# Side-chain swaps in a minibinder against glutathione-dependent formaldehyde-activating protein

The target is the glutathione-dependent formaldehyde-activating protein (GFA) from Pseudomonadota.

Target sequence: MTILKGSCHCGNIQFEVHTGLRDIVKCNCSLCSRKNALMAQAEPEEFVLVSGEDSLGLYQWNTGVARHYFCKNCGIYTHHWRRSKPCFAYNVACIEGVDKDNITEFTQVDGRSFSVTKED

Starting binder sequence: GGGGSPEEKEKAVELGKRELVAVFGRKYSPDEIERILRKLVRKYPPKIVLRAVRRRIELPRQRLPLSILLEMIVEYYADKYRRQ

Every structure and binding outcome described here is computed rather than measured.

## Step 1: I68Y/E71H

The starting design is the first reference, meaning the best design so far. On its helix 4, I68 grazes target Y69 and E71 forms a salt bridge with target R67. I68Y/E71H is predicted to weaken binding. The variant has no reliable pose; losing the charge pair or adding a bulky ring could be responsible.

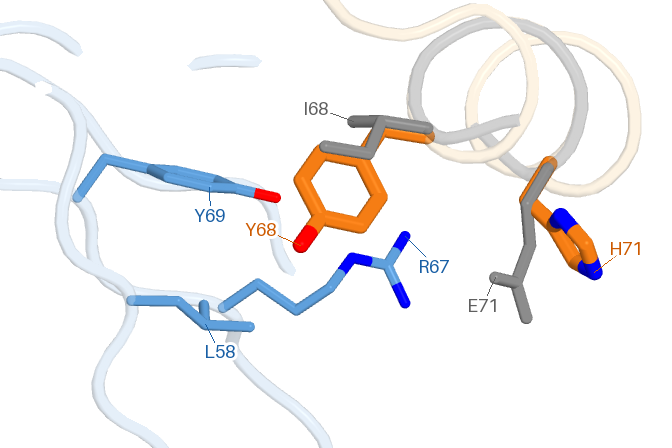
I68Y/E71H near target R67 and Y69, with old side chains gray, new ones orange and target residues blue. Each close-up shows one of several predicted models, with close polar atoms joined by dashes; the text goes by what most predictions agree on, which may be fewer bonds.

## Step 2: M72P/D79E

Also on helix 4, binder M72 lies against target Y69, W81 and F88, and D79 against target P86. With M72P/D79E, predicted binding is much weaker. Proline lacks a backbone amide hydrogen and probably disrupts the helix, although its effect is not isolated.

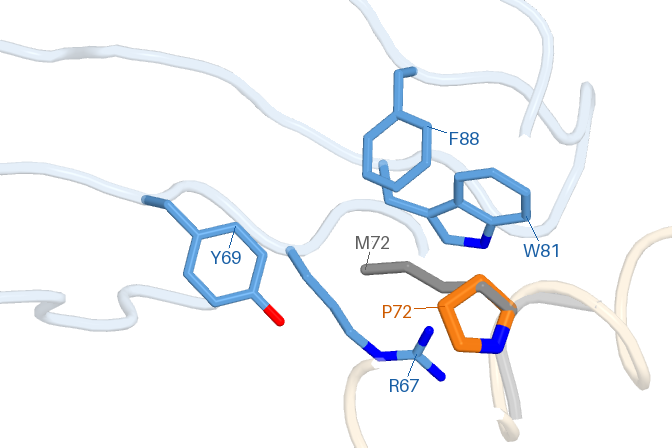
M72P overlaid on the reference pose, near target Y69, W81 and F88.

## Step 3: M72L/Y76F

This step changes binder M72 together with Y76, which hydrogen-bonds to target E43 and contacts target P44 and P86. The variant is a far poorer predicted binder. Phenylalanine lacks the hydroxyl for that bond, and branched leucine may fit the target's aromatic patch badly.

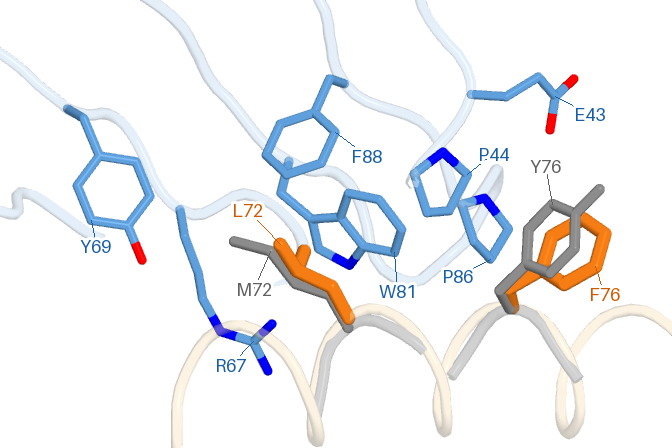
M72L/Y76F overlaid on the reference pose, near target E43, P44, W81 and F88.

## Step 4: E75F

Binder E75, on helix 4, pairs with target R67, hydrogen-bonds to target W81 and rests against target R83. E75F is strongly disfavored by the calculation. No dependable pose emerges, plausibly because a phenyl ring can replace neither polar interaction of the carboxylate.

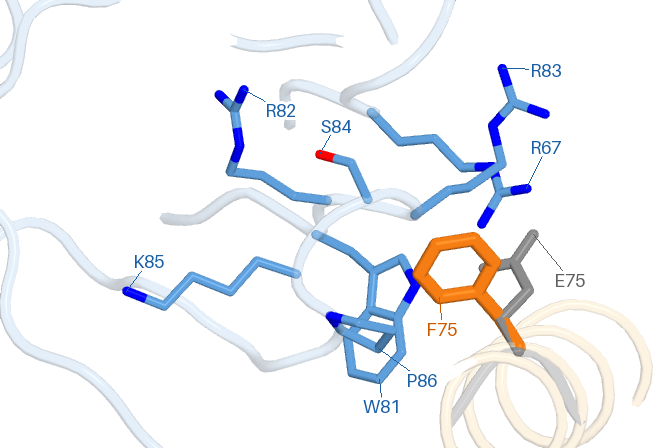
E75F overlaid on the reference pose, near target R67, W81 and R83.

## Step 5: Q62E/D79S

Binder loop residue Q62 hydrogen-bonds to the backbone of target F47 and touches target V48, while D79 meets target P86. The modelled interaction gets much weaker with Q62E/D79S. Glutamate keeps the shape of glutamine but loses its hydrogen-bond donor, a possible cause, though the serine may contribute.

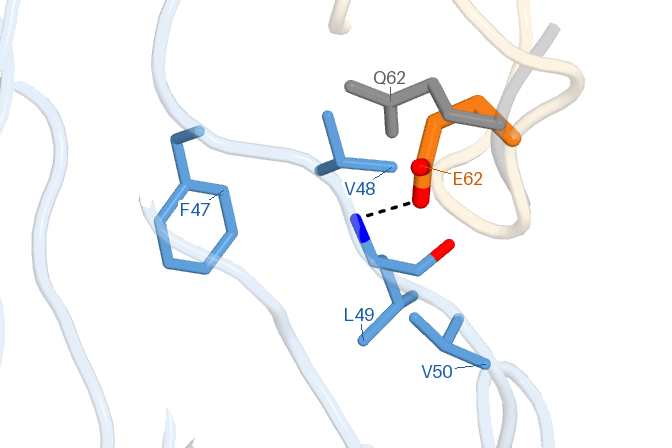
Q62E beside target F47, V48 and L49.

## Step 6: Q62I/M72I

Isoleucine replaces both the binder's backbone-binding Q62 and its M72 on the aromatic patch. The pair is predicted to weaken binding sharply. Isoleucine offers no side-chain hydrogen bond at 62, and its β-branching may strain the helix at 72.

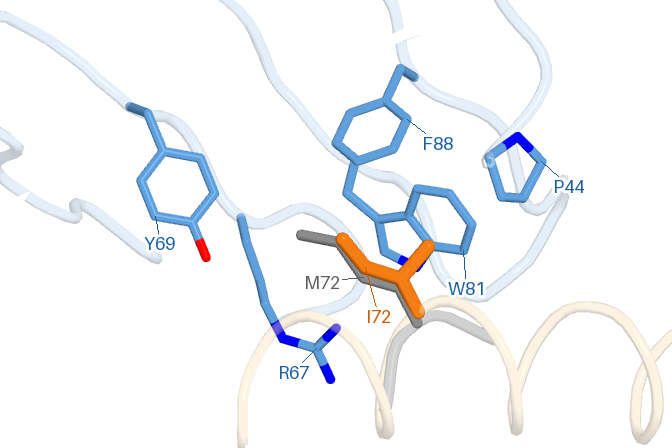
M72I overlaid on the reference pose, near target Y69, W81 and F88.

## Step 7: D79F/R83K

Near the end of helix 4, binder D79 contacts target P86, and binder R83 only brushes target S84. Predicted binding is essentially unchanged by D79F/R83K, so the reference stays. The new F79 spreads over target S84, K85 and P86, while binder K43 now lies near target R83. Repulsion between these positive charges may offset the added packing.

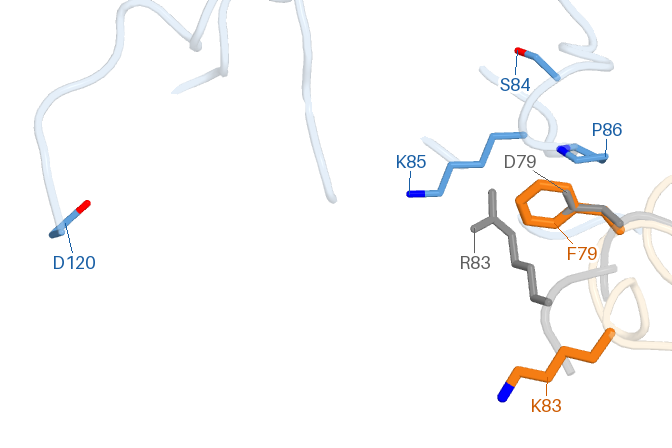
D79F/R83K beside target S84, K85 and P86.

## Step 8: R83Y

Binder R83, with its slight contact to target S84, now changes alone. R83Y gives a poorer predicted binder that cannot be placed reliably. So marginal a contact does not explain the loss.

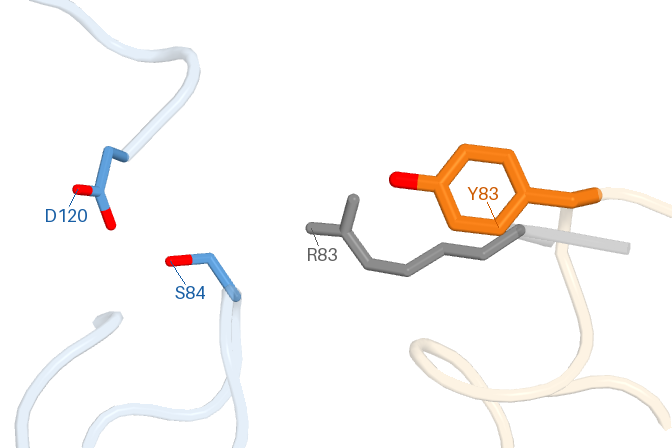
Binder R83Y near target S84 and D120.

## Step 9: R63E

Binder loop residue R63 makes a backbone-to-backbone hydrogen bond with target L49, contacts target V50 and forms a salt bridge with target E53. Predicted binding is far weaker with R63E. The charge reversal probably turns attraction to E53 into repulsion, which could also unseat the backbone pairing.

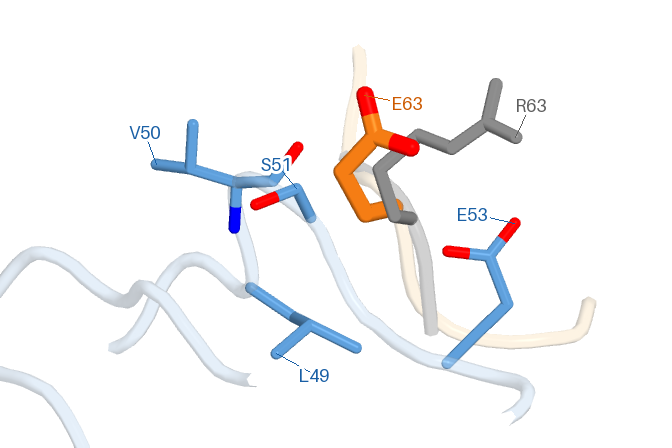
R63E overlaid on the reference pose, near target L49, V50 and E53.

## Step 10: L69I/M72A

Binder L69, on helix 4, just reaches target F88, and M72 covers target Y69, W81 and F88. L69I/M72A is predicted to strengthen binding and becomes the reference.

A72 still contacts target W81 and F88, and I69 lightly touches target P44 and F88. Elsewhere, binder K27 and R61 gain salt bridges to target E53 and E16, respectively, and binder R55 meets target E45. Small, helix-friendly alanine may let the binder settle into a better position, but the credit cannot be divided between the swaps.

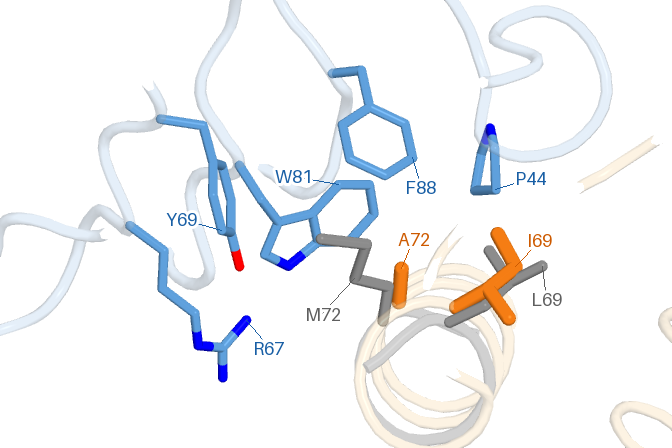
L69I/M72A near target P44, Y69, W81 and F88.

## Step 11: L64M/I73L

In the new reference, binder loop residue L64 sits against target F47, L49 and F88, and I73 on helix 4 skims target P44. The modelled interaction gets stronger with L64M/I73L, and both swaps are carried forward.

M64 keeps the same hydrophobic partners, while L73 makes fuller contact with target P44. Flexible methionine may fit its site better, and leucine suits a helix better than isoleucine; either could account for the gain.

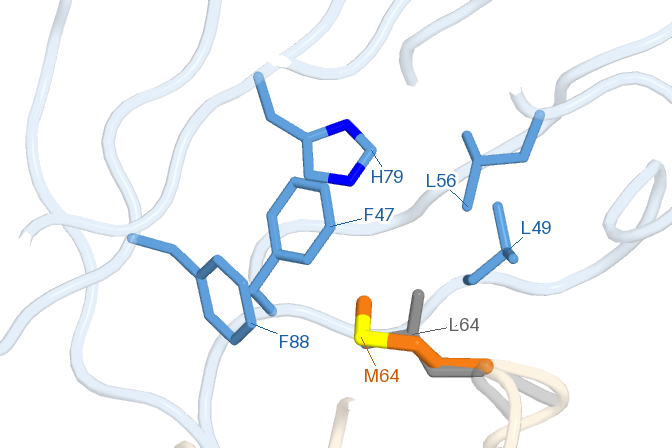
L64M among target F47, L49 and F88.

## Step 12: Q62Y/M64V

Binder Q62 now hydrogen-bonds to the backbone of target F47 and L49, and M64 occupies the neighboring hydrophobic site. Q62Y/M64V is heavily disfavored by the calculation. Tyrosine probably cannot reproduce the amide's paired bonds, and valine may be too short for the site.

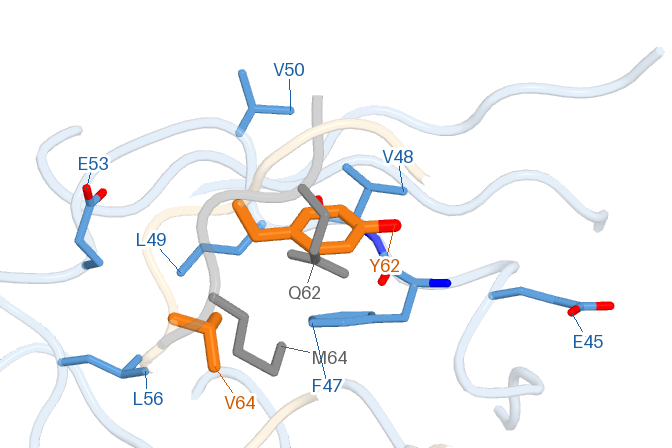
Q62Y/M64V overlaid on the reference pose, near target F47, V48 and L49.

## Step 13: L59A/A72R

Binder loop residue L59 leans on target E45, and A72 faces target W81 and F88. L59A/A72R yields a much poorer predicted binder, with no trustworthy pose. Arginine may crowd the aromatic patch with a charged group, while trimming L59 likely sacrifices packing.

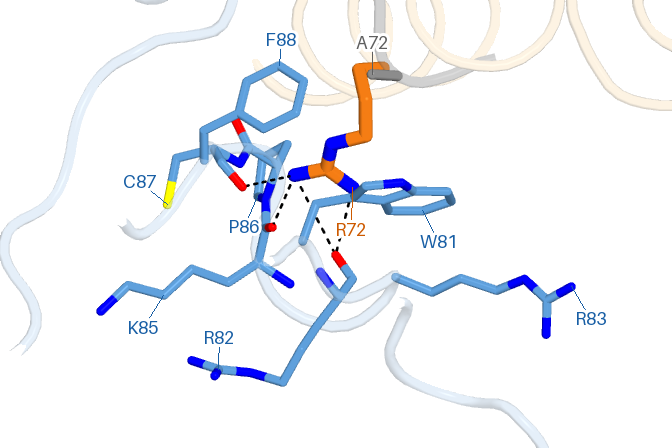
A72R near target W81, R83 and F88.

## Step 14: M64R/P65F

In the binder loop, M64 contacts target F47, L49 and F88, and P65 contacts target E53. Predicted binding becomes far weaker with M64R/P65F. Burying a charge among nonpolar residues is probably costly, and removing proline may loosen the loop.

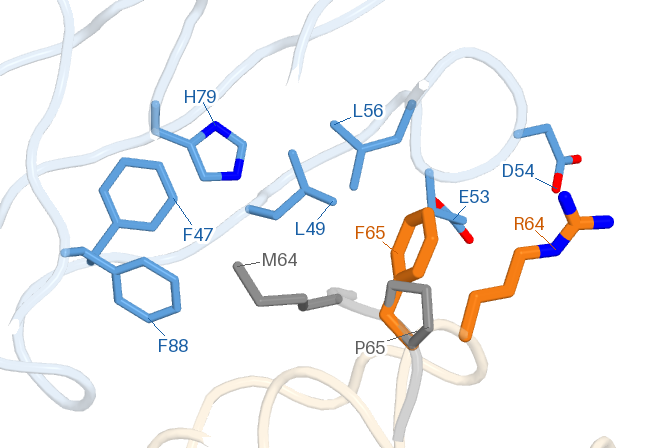
M64R/P65F overlaid on the reference pose, near target F47, L49, E53 and F88.

## Step 15: Y76R

Binder Y76 hydrogen-bonds to target E43 and lies against both it and target P44. Y76R is favored by the calculation and joins the reference.

R76 forms a salt bridge with target E43 and contacts target P44 and P86. Binder L73 also gains contact with target E45, while binder R63 loses its packing against target L49. The gain probably comes from turning a neutral hydrogen bond into a charge pair while keeping a long side chain against the prolines.

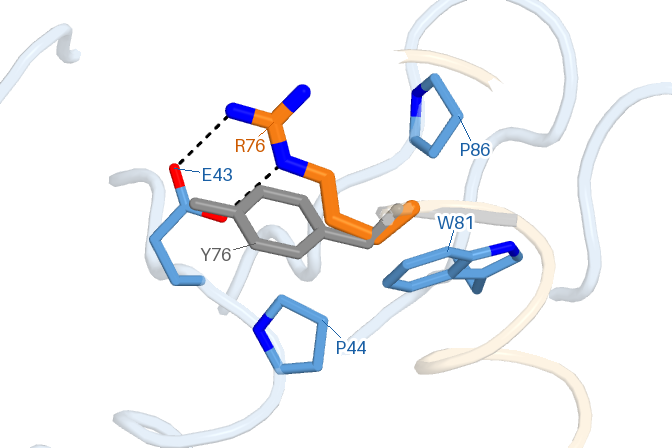
Y76R beside target E43, P44 and P86.

## Step 16: I68T/E75F

Binder I68 now rests on target Y69, and E75 still engages target R67, W81 and R83. I68T/E75F is predicted to weaken binding greatly. Loss of the carboxylate may suffice, as in step 4, though the smaller, polar threonine could also cost packing.

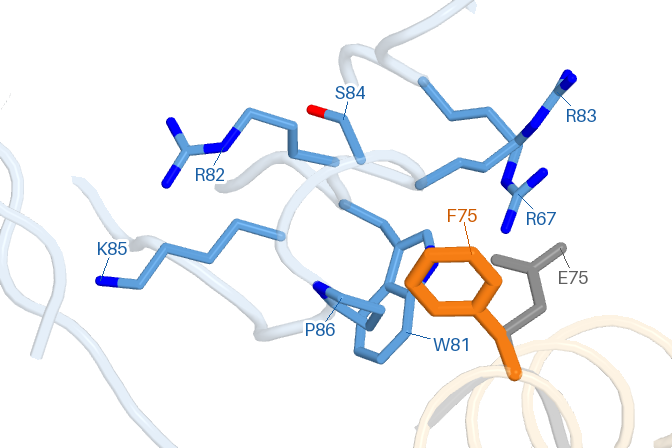
E75F overlaid on the reference pose, near target R67, W81 and R83.

## Step 17: E75F/D79Y

Aromatic rings replace binder E75, the partner of target R67 and W81, and D79, which touches target P86. The modelled interaction gets far weaker.

F75 lies against target R83 and P86 without the former polar bonds, and Y79 finds no lasting contact. Other contacts shift, with binder M64 leaving target F88 and binder P65 leaving target E53. This suggests that E75 helps hold the wider interface in register.

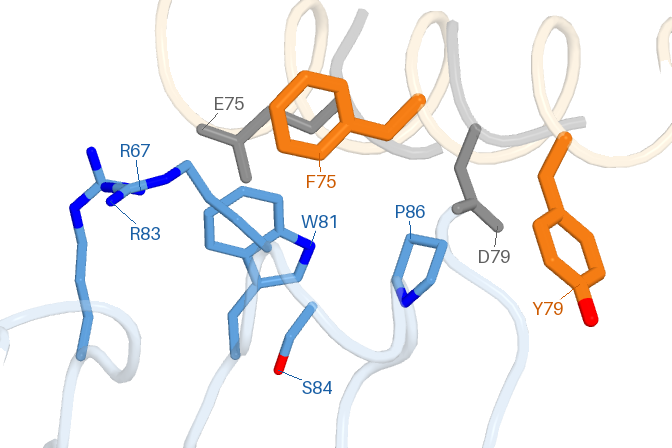
E75F/D79Y near target R67, W81, R83 and P86.

## Step 18: E75F/R76F

Binder E75 and R76 form salt bridges with target R67 and E43, respectively. E75F/R76F is a far poorer predicted binder, and the reference stands.

F75 contacts target R83 and P86, and F76 contacts target E43 and P44. Binder M64 moves from target F47 and F88 to Y69. The new packing apparently cannot compensate for the lost charge pairs.

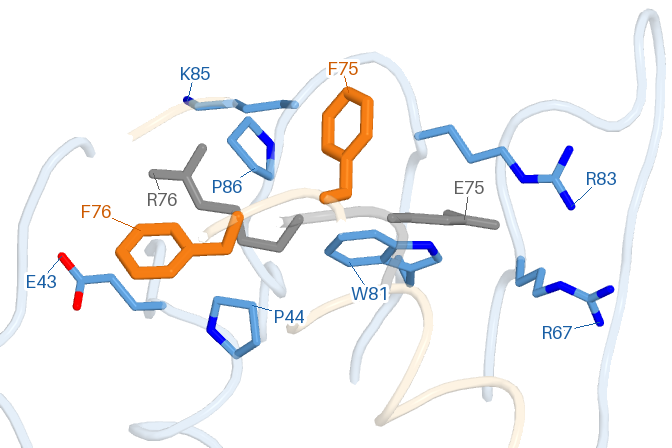
E75F/R76F near target E43, P44, R67 and R83.

## Final design

The best design carries L64M/L69I/M72A/I73L/Y76R, from steps 10, 11 and 15. Its predicted binding is much stronger than that of the start, and its interface is modelled with confidence.

Final binder sequence: GGGGSPEEKEKAVELGKRELVAVFGRKYSPDEIERILRKLVRKYPPKIVLRAVRRRIELPRQRMPLSIILEALVERYADKYRRQ

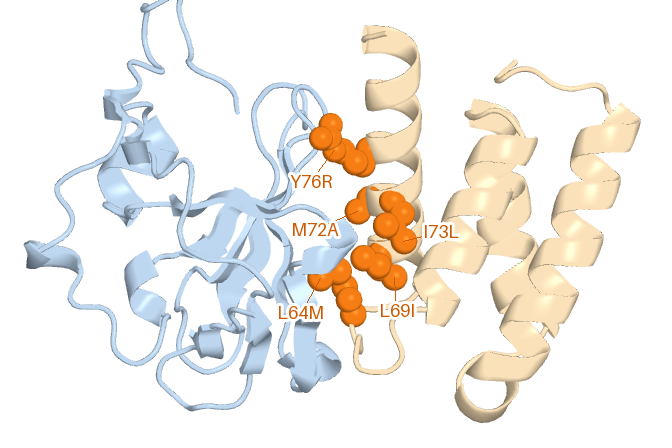
The final complex, with the target pale blue, the binder pale orange and side chains that differ from the start as orange spheres.

## What the predictions favor

A binder loop and helix 4 carry most of the interface. In the loop, which pairs with the target's F47–V50 strand, the predictions favor glutamine at 62 for hydrogen bonds to the backbone and arginine at 63 opposite target E53. Position 64 suits a long nonpolar side chain against target F47, L49 and F88.

On helix 4, they favor glutamate at 75 for target R67 and W81, and arginine at 76 for target E43. These preferences and the one at 63 are the best supported, since each rests on a single swap. Paired swaps point more tentatively to isoleucine at 68 and 69, glutamate at 71, alanine at 72 and leucine at 73.

The calculations argue against an acid at 63 and against trading the polar bonds of 75 for aromatic bulk. Variants with arginine at 64, or with proline, leucine, isoleucine or arginine at 72, are also disfavored, although each carries a second swap.